# A minibinder against a TlpA family disulfide reductase

The site on this TlpA family protein disulfide reductase from Saccharicrinis aurantiacus posed a problem of mixed chemistry. A tryptophan, a methionine and leucines lay among asparagines and charged residues of both signs, many of them on loops. A binder had to cover the greasy surfaces while compensating any polar groups that it took away from water.

Target sequence: MKICFSIIFTVFFCVSMESQTIRDFSATSLDNNTVTFSSLKGEGLTVLDFWASWCKPCLKSMPYIEGIYTKYKDQGVSVVGVNTDGPRSQSKVKPIIKSLNIHYPIILDMNNNLMNDLNVLSLPTLLIVDKNNKVIYRHEGFVKGDEKRIEEELEKYL

Starting binder, 72 residues: GLTIRERFNLLQRFYEIALAKYGGNEDAMFEEFKRLAEAAVGEELGMSPEDFDPYAYHQFSLFKNIYKRANQ

In silico complex, binder last:
């Protein structure tokens, strides 16, 4: 029985619950097809990038996420953009994807249920998910250079 | 400044205030939420009023959906 009763030390003990397992889900793709997470997953790792059209740091990060997609797609890594725009701004999504020259799949989270279910509190947020649907890395925000940190995390698990 | 968690919690509180004050009138709820949010975090986020409106609407919609699901 593993009791968290080393009380003095459990204060610094932020916990294995950070290791969320993603249940399979259905979503609408940007091309208006129904897809499942299981159909989008990589053989080893999956990157989920949460963004919105109003989110200027998201738009700045996405070309770097495209670079990661191009570099790792033949190494068992899938990249999926999760757009969180609601119906009022949904028409902005396709033009942005086109103007940024993004080639990884985009799914729509118009009611923000996926964002909420995965505890995404701000944008951008990038998750790395392993082959067992376990969230193994969470990157909140983006500044130039963060793509190197994200690549380092991917490399640990290839 | 606020951490990401602190800002999220503060905005959720503003949604609750708007709901208590204007429940049943979503437009009034959003305007009150936006007013409170802009006063508290607008300058820290460095957003023009034009940029803040779509951000505020996104955050408002997120909390609306959270509360809708919690009441099902």
């Amino acid at each position: 029985m593993k009791i968290c009763f080393s009380i003095i030390f459990t204060v610094f003990f932020c916990v294995s619950m950070e290791s969320q397992t993603i249940r399979d889900f259905s979503a609408t793709s940007l091309d208006n097809n129904t897809v499942t997470f299981s159909s989008l997953k990589g053989e080893g790792l999956t990157v989920l990038d949460f963004w919105a059209s109003w989110c200027k740091p998201c738009l700045k990060s996405m070309p770097y996420i495209e670079g990661i997609y191009t570099k790792y797609k033949d190494q068992g890594v899938s990249v999926v953009g999760v757009n969180t725009d609601g119906p009022r701004s949904q028409s902005k999504v396709k033009p942005i994807i086109k103007s940024l020259n993004i080639h990884y799949p985009i799914i729509l989270d118009m009611n923000n249920n996926l964002m909420n279910d995965l505890n995404v509190l701000s944008l951008p947020t990038l998750l790395i998910v392993d082959k067992n649907n376990k969230v193994i890395y969470r990157h909140e925000g983006f500044v130039k250079g963060d793509e190197k940190r994200i690549e380092e995390e991917l490399e640990k698990y290839l | 400044g606020l951490t990401i968690r602190e800002r999220f919690n503060l905005l959720q509180r503003f949604y609750e205030i708007a709901l208590a004050k204007y429940g049943g009138n979503e437009d009034a709820m959003f305007e009150e939420f936006k007013r409170l949010a802009e006063a508290a975090v607008g300058e820290e986020l460095g957003m023009s009023p034009e940029d803040f409106d779509p951000y505020a609407y996104h955050q408002f919609s997120l909390f609306k959906n959270i509360y809708k699901r919690a009441n099902q």

The binder met the site with two helices. Helix 1 lay against the target's Leu121 and Glu140, while helix 3 ran from the target's Trp54, Lys56 and Arg88 to the stretch between Asn111 and Asp117. All structures and binding effects described here were computed, not measured. Each mutant of the binder was compared with the reference, the best design up to that point.

## Helix 3 along the target's loops

The first mutant carried Asn65→Gln in helix 3, where the asparagine had rested against the target's Asn111 and hydrogen bonded to its backbone. The substitution was predicted to be unfavorable. Gln65 only grazed Asn111 and Asn113, so the extra methylene probably carried the amide out of bonding position in this pose.

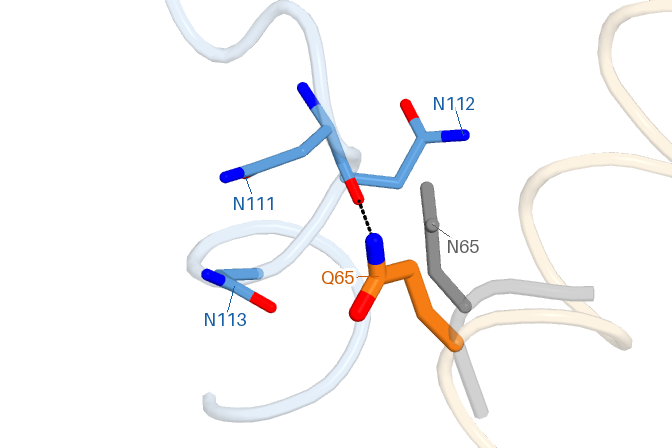
Asn65→Gln beside the target's Asn111, Asn112 and Asn113, with the old side chain in gray, the new one in orange and target residues in blue. The close-ups each come from a single predicted structure, whose polar contacts are dashed; only those that persist from model to model count as bonds in the text.

Pro54→Glu replaced a proline early in helix 3 that lay against the target's Trp54. This mutant showed a gain in predicted affinity and became the reference. Glu54 kept the tryptophan contact and added a salt bridge to the target's Arg88. Glutamate likely suited the spot because its methylenes could lie along the ring while its carboxylate reached a positive charge.

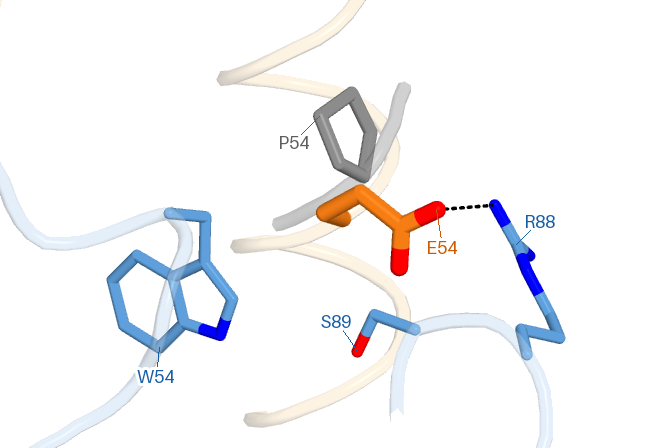
Pro54→Glu with the target's Trp54, Arg88 and Ser89.

Tyr55→Phe and Ile66→Tyr were made together in helix 3, at positions that had touched the target's Trp54 and Asn116, respectively. Computed affinity turned out higher, and both were carried forward. Phe55 stayed against Trp54, whereas Tyr66 only brushed Asn116. The binder's Leu62 gained contact with the target's Met115 and Asn116, including a hydrogen bond from its own backbone to Asn116. The helix may have seated more closely, but neither substitution could be credited separately.

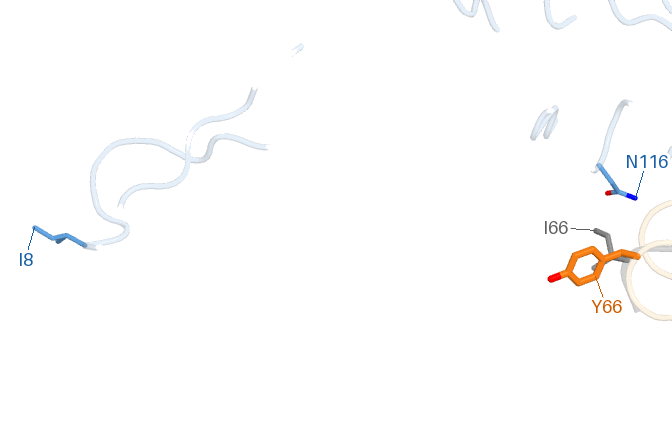
Ile66→Tyr with the target's Ile8 and Asn116.

Glu54→Asp shortened the acid that touched the target's Trp54 and paired with Arg88. In the model this was a neutral change for binding, and Glu54 was retained. Asp54 kept both interactions and also formed a salt bridge with the target's Lys92. A negative charge here seemed to matter more than its reach or an additional partner.

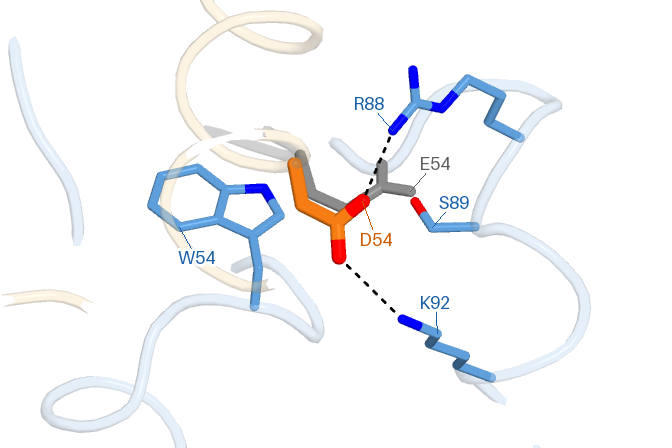
Glu54→Asp with the target's Trp54, Arg88, Ser89 and Lys92.

## The target's asparagine stretch and binder helix 1

Asn65→Leu removed an amide that, in the current reference, hydrogen bonded to the target's Asn111 backbone and to Asn113. Predicted binding worsened. Leu65 lay against Asn113 and Asn116 but could not hydrogen bond through its side chain, a likely cost among so many amides. Farther away, the binder's His58 lost its bond to the target's Thr84 backbone, and the binder's Ile4 slipped off Leu121 and Ser122.

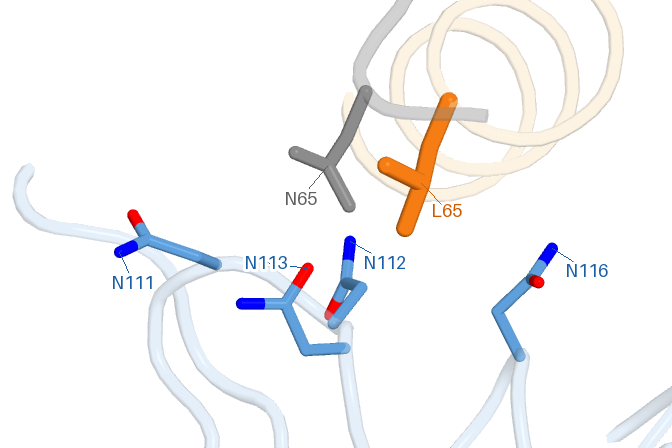
Asn65→Leu with the target's Asn111, Asn112, Asn113 and Asn116.

Arg69→Gln, near the end of helix 3, replaced a residue that lay along the target's Asn113 and formed a salt bridge with Asp117. The prediction was strongly unfavorable. Gln69 scarcely reached either partner, and the binder's Ile4 again lost the target's Leu121 and Ser122. A shorter, neutral side chain apparently could not hold this end of the helix to the acid.

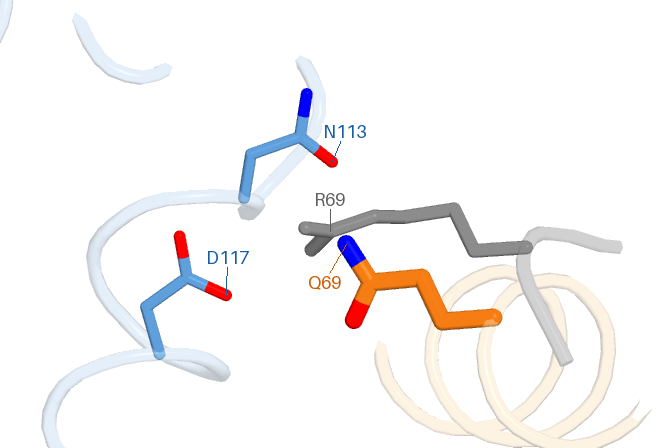
Arg69→Gln with the target's Asn113 and Asp117.

Arg5→Gln altered a helix 1 residue that leaned on the target's Leu121. Predicted affinity stayed at parity, and the reference kept its arginine. Gln5 made the same contact, suggesting that the aliphatic stem did the work and the charge added little.

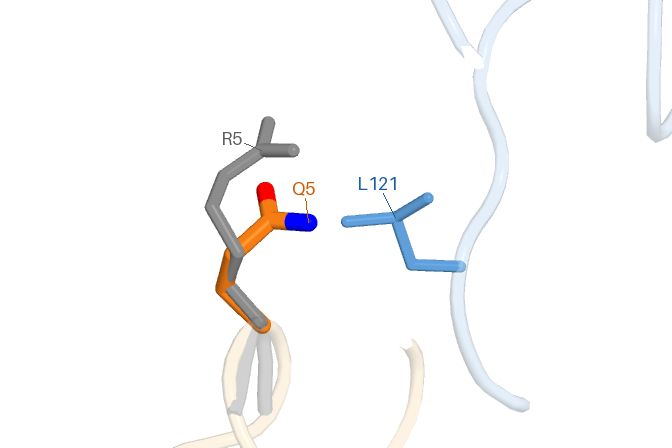
Arg5→Gln beside the target's Leu121, with the old binder laid onto the new pose.

Asn65→Gln was then tested again, now in a reference whose asparagine bonded to both the target's Asn111 backbone and Asn113. Modelled affinity was essentially unchanged, and Asn65 stayed. This time the glutamine rested against Asn111 and hydrogen bonded to Asn113. The longer amide seemed tolerable when the surrounding pose offered it a partner, a reminder that one substitution can behave differently in two backgrounds.

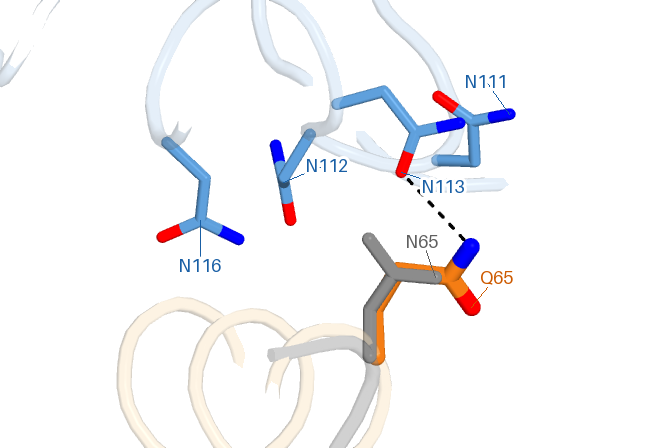
Asn65→Gln with the target's Asn111, Asn112, Asn113 and Asn116.

## The middle and ends of helix 3

Leu62→Arg changed a central helix 3 residue that touched the target's Asn112, Met115 and Asn116 and bonded to Asn116 through its backbone. The substitution was a predicted improvement for binding, and this mutant became the reference. Arg62 kept the backbone bond and the contacts with Asn112 and Met115, and added hydrogen bonds to Asn116 and the target's Val120 backbone. Nearby, the binder's His58 gained the target's Leu123, and its Asn65 bonded to Asn112. Arginine plausibly fitted because it offered a nonpolar stem to the methionine and hydrogen bond donors beyond it.

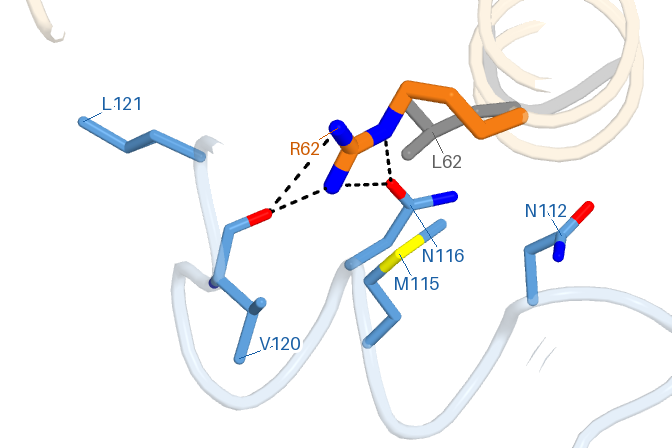
Leu62→Arg with the target's Asn112, Met115, Asn116, Val120 and Leu121.

Glu54→Asp and Arg62→Phe were combined, replacing the binder's partner for the target's Arg88 and its link to Asn116 and Val120. Computed binding worsened sharply. Asp54 paired with the target's Lys92 instead of Arg88, and Phe62 touched Asn112, Met115 and Asn116 without hydrogen bonding. The binder's Glu50 gained a salt bridge to Lys92, but its His58 lost Leu123. Because Asp54 alone had been neutral in an earlier reference, phenylalanine was the likelier cause, though it was never tested alone.

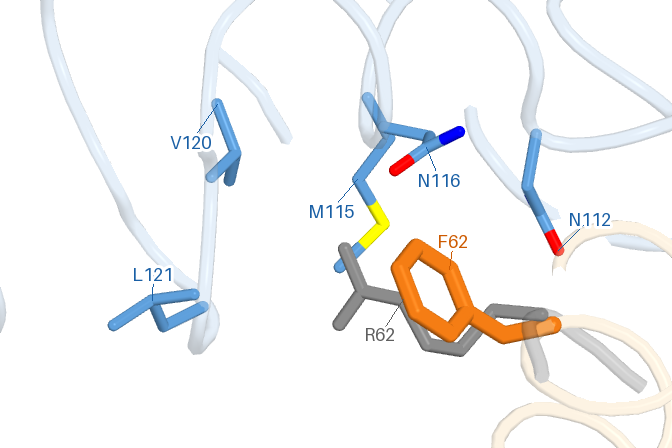
Arg62→Phe with the target's Asn112, Met115, Asn116, Val120 and Leu121.

Arg69→His replaced the arginine that now hydrogen bonded to the target's Asn113 as well as pairing with Asp117. The change was predicted to be unfavorable. His69 made only glancing contact with Asn113, and the binder's Asn65 lost its bond to Asn112. Being shorter and mostly uncharged at neutral pH, histidine probably could not sustain the salt bridge.

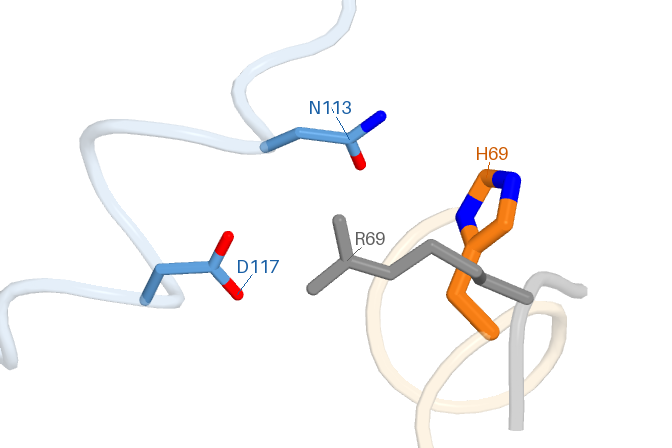
Arg69→His with the target's Asn113 and Asp117.

The next mutant carried Met47→Tyr, in a binder loop that just brushed the target's Trp54, and Asn65→Tyr, at the amide bonded to the target's Asn111 backbone and Asn112. The pair gave a loss in predicted affinity. Tyr47 settled against Trp54, and Tyr65 touched Asn111 but made no hydrogen bonds. Their loss would echo the leucine mutant at position 65, although the effects of the two tyrosines could not be separated.

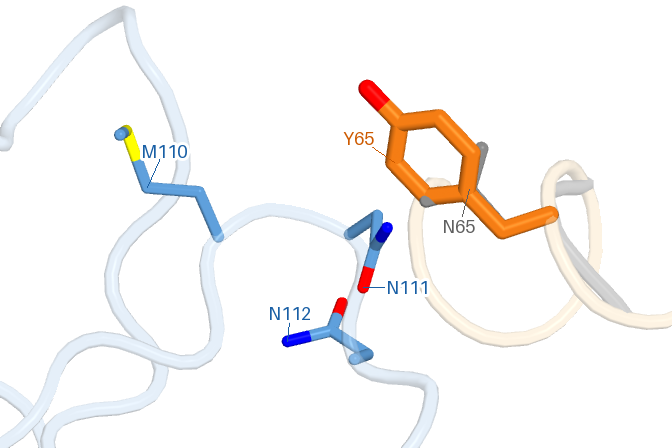
Asn65→Tyr with the target's Met110, Asn111 and Asn112, with the old binder laid onto the new pose.

Arg62→Gln put a neutral amide where arginine touched the target's Asn112 and Met115 and bonded to Asn116 and the Val120 backbone. Predicted affinity turned out lower. Gln62 nevertheless reproduced all these interactions, so the contacts did not explain the result. Arginine's charge or greater length may have strengthened the same bonds.

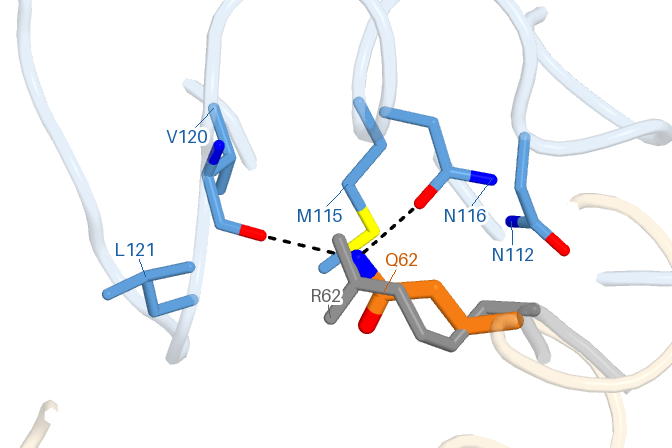
Arg62→Gln with the target's Asn112, Met115, Asn116, Val120 and Leu121.

## The target's Leu121 and the helix 3 face

Phe8→Val shrank a helix 1 residue whose ring lay against the target's Leu121. In the model it was a major setback for binding. Val8 still touched Leu121 and also met the target's Phe12. In helix 3, Arg62 gained a bond to the Leu121 backbone while Asn65 lost its bond to Asn112. A small branched side chain probably covered the leucine less fully and let the binder shift.

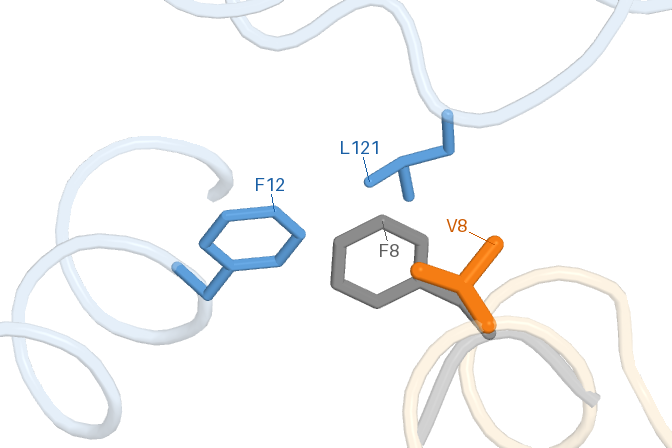
Phe8→Val with the target's Phe12 and Leu121, with the old binder laid onto the new pose.

Phe8→Glu exchanged the same ring on the target's Leu121 for an acid. Predicted binding worsened greatly. Glu8 remained against the leucine, but the binder's His58, Arg62 and Asn65 lost their respective links to the target's Leu123, Val120 and Asn112. The missing ring was the likely cause, perhaps compounded by placing a carboxylate against a nonpolar surface.

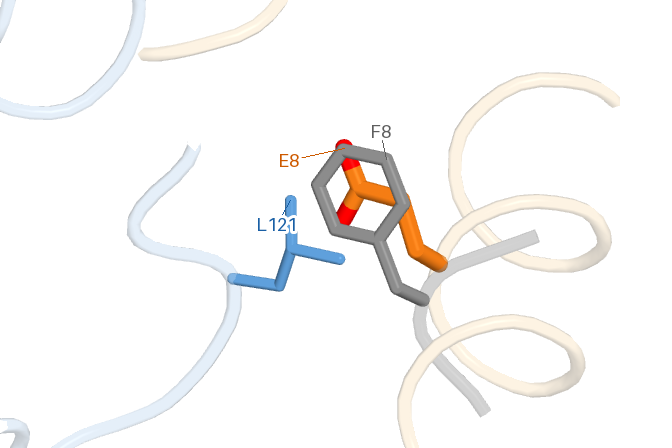
Phe8→Glu beside the target's Leu121.

Arg69→Glu reversed the charge of the binder residue that engaged the target's Asn113 and Asp117. The computed effect was unfavorable. Glu69 hardly met Asn113 and made no contact with Asp117, while the binder's Asn65 loosened its hold on Asn111 and Asn112. Like charges may have repelled, but the explanation common to glutamine, histidine and glutamate was the loss of a long, positive side chain.

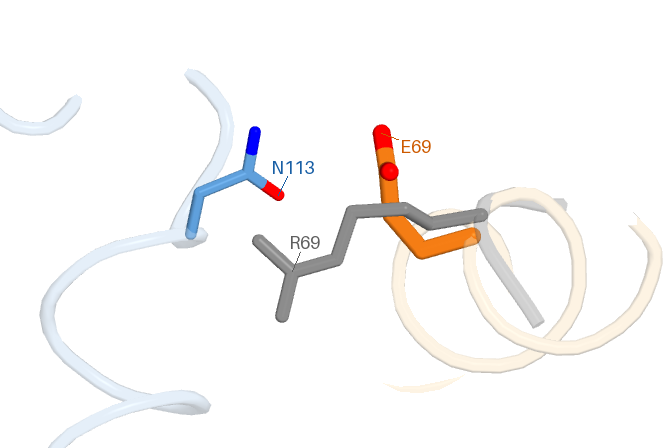
Arg69→Glu beside the target's Asn113, with the old binder laid onto the new pose.

Arg62→Ala cut back the side chain that spanned the target's Asn112, Met115, Asn116 and Val120. This mutant lost predicted affinity. Ala62 kept the Asn112 contact and the bond from its own backbone to Asn116, but reached neither Met115 nor Val120. The main chain interaction apparently could not make up for the missing stem and polar tip.

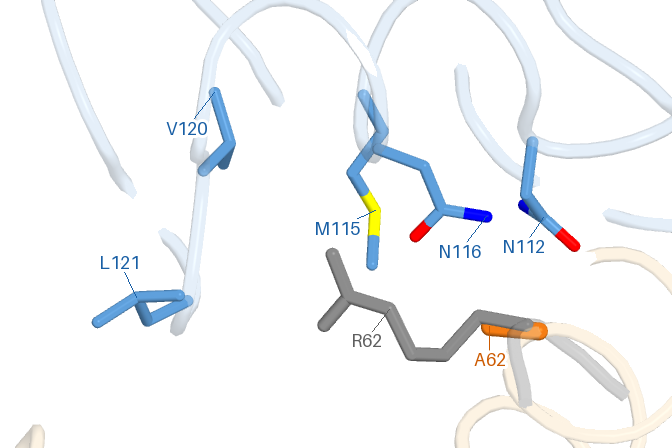
Arg62→Ala with the target's Asn112, Met115, Asn116, Val120 and Leu121.

Phe8→Leu kept a sizeable hydrophobic residue where the ring had covered the target's Leu121. Modelled affinity turned out far lower. Leu8 still touched Leu121, and the binder's Arg62 gained a bond to that residue's backbone, but the binder's His58 and Asn65 lost their links to Leu123 and Asn112. Taken with valine and glutamate, this suggested that the position needed phenylalanine's size or flat shape, and that hydrophobicity alone was not enough.

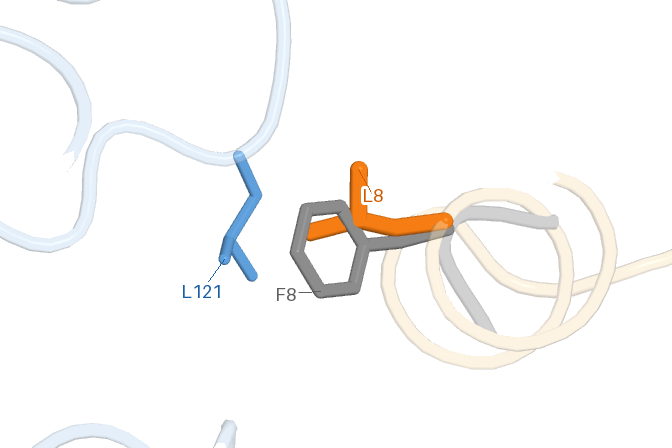
Phe8→Leu beside the target's Leu121, with the old binder laid onto the new pose.

Gln59→Leu changed a helix 3 residue that only skimmed the target's Leu121. It was a predicted setback for binding. Leu59 found no stable contact with the target, and the binder's neighboring His58 lost both its packing and its hydrogen bonds with the target's Thr84. The effect was therefore probably indirect, arising from a shift in how the helix sat.

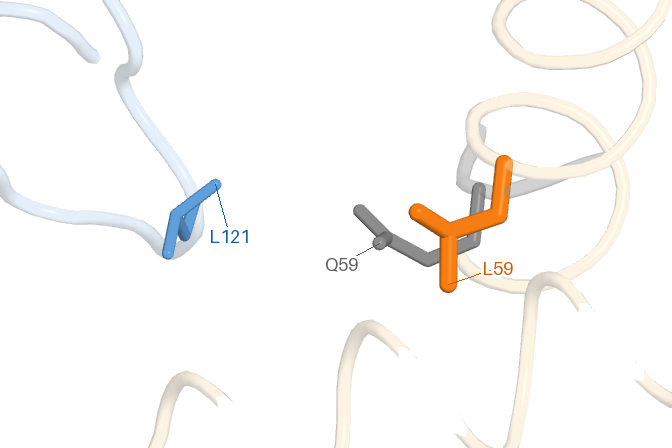
Gln59→Leu beside the target's Leu121.

## The interface as a whole

The best design was the reference established by Leu62→Arg, which also carried Pro54→Glu, Tyr55→Phe and Ile66→Tyr. It was predicted to bind far better than the starting binder, and its interface was modelled with confidence.

Final binder: GLTIRERFNLLQRFYEIALAKYGGNEDAMFEEFKRLAEAAVGEELGMSPEDFDEFAYHQFSRFKNYYKRANQ

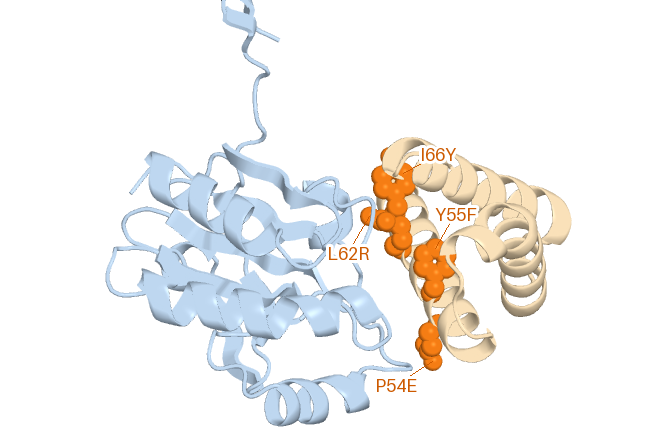
The final complex, with the target in pale blue, the binder in pale orange and side chains that differ from the start as orange spheres.

The predictions favored a binder with phenylalanine at position 8 against the target's Leu121, an acid at 54 beside the target's Trp54 and Arg88, and arginines at 62 and 69. Arg62 combined contact with the target's Met115 with bonds to Asn116 and the Val120 backbone, while Arg69 reached Asn113 and Asp117. Position 65 favored an amide facing the target's asparagines, with asparagine more dependable than glutamine. Phe55 and Tyr66 were supported only as a pair, and position 5 accepted glutamine as well as arginine. The binder's His58 was never substituted, but its contacts with the target's Trp54, Thr84, Met115 and Leu123 placed it at the heart of the interface.

The predictions argued against smaller or charged residues at binder position 8, against giving up either interface arginine in helix 3, and against leucine at 59 or 65. Overall they favored nonpolar surface where the target was itself nonpolar, and charges and hydrogen bonding groups long enough to meet their partners everywhere else.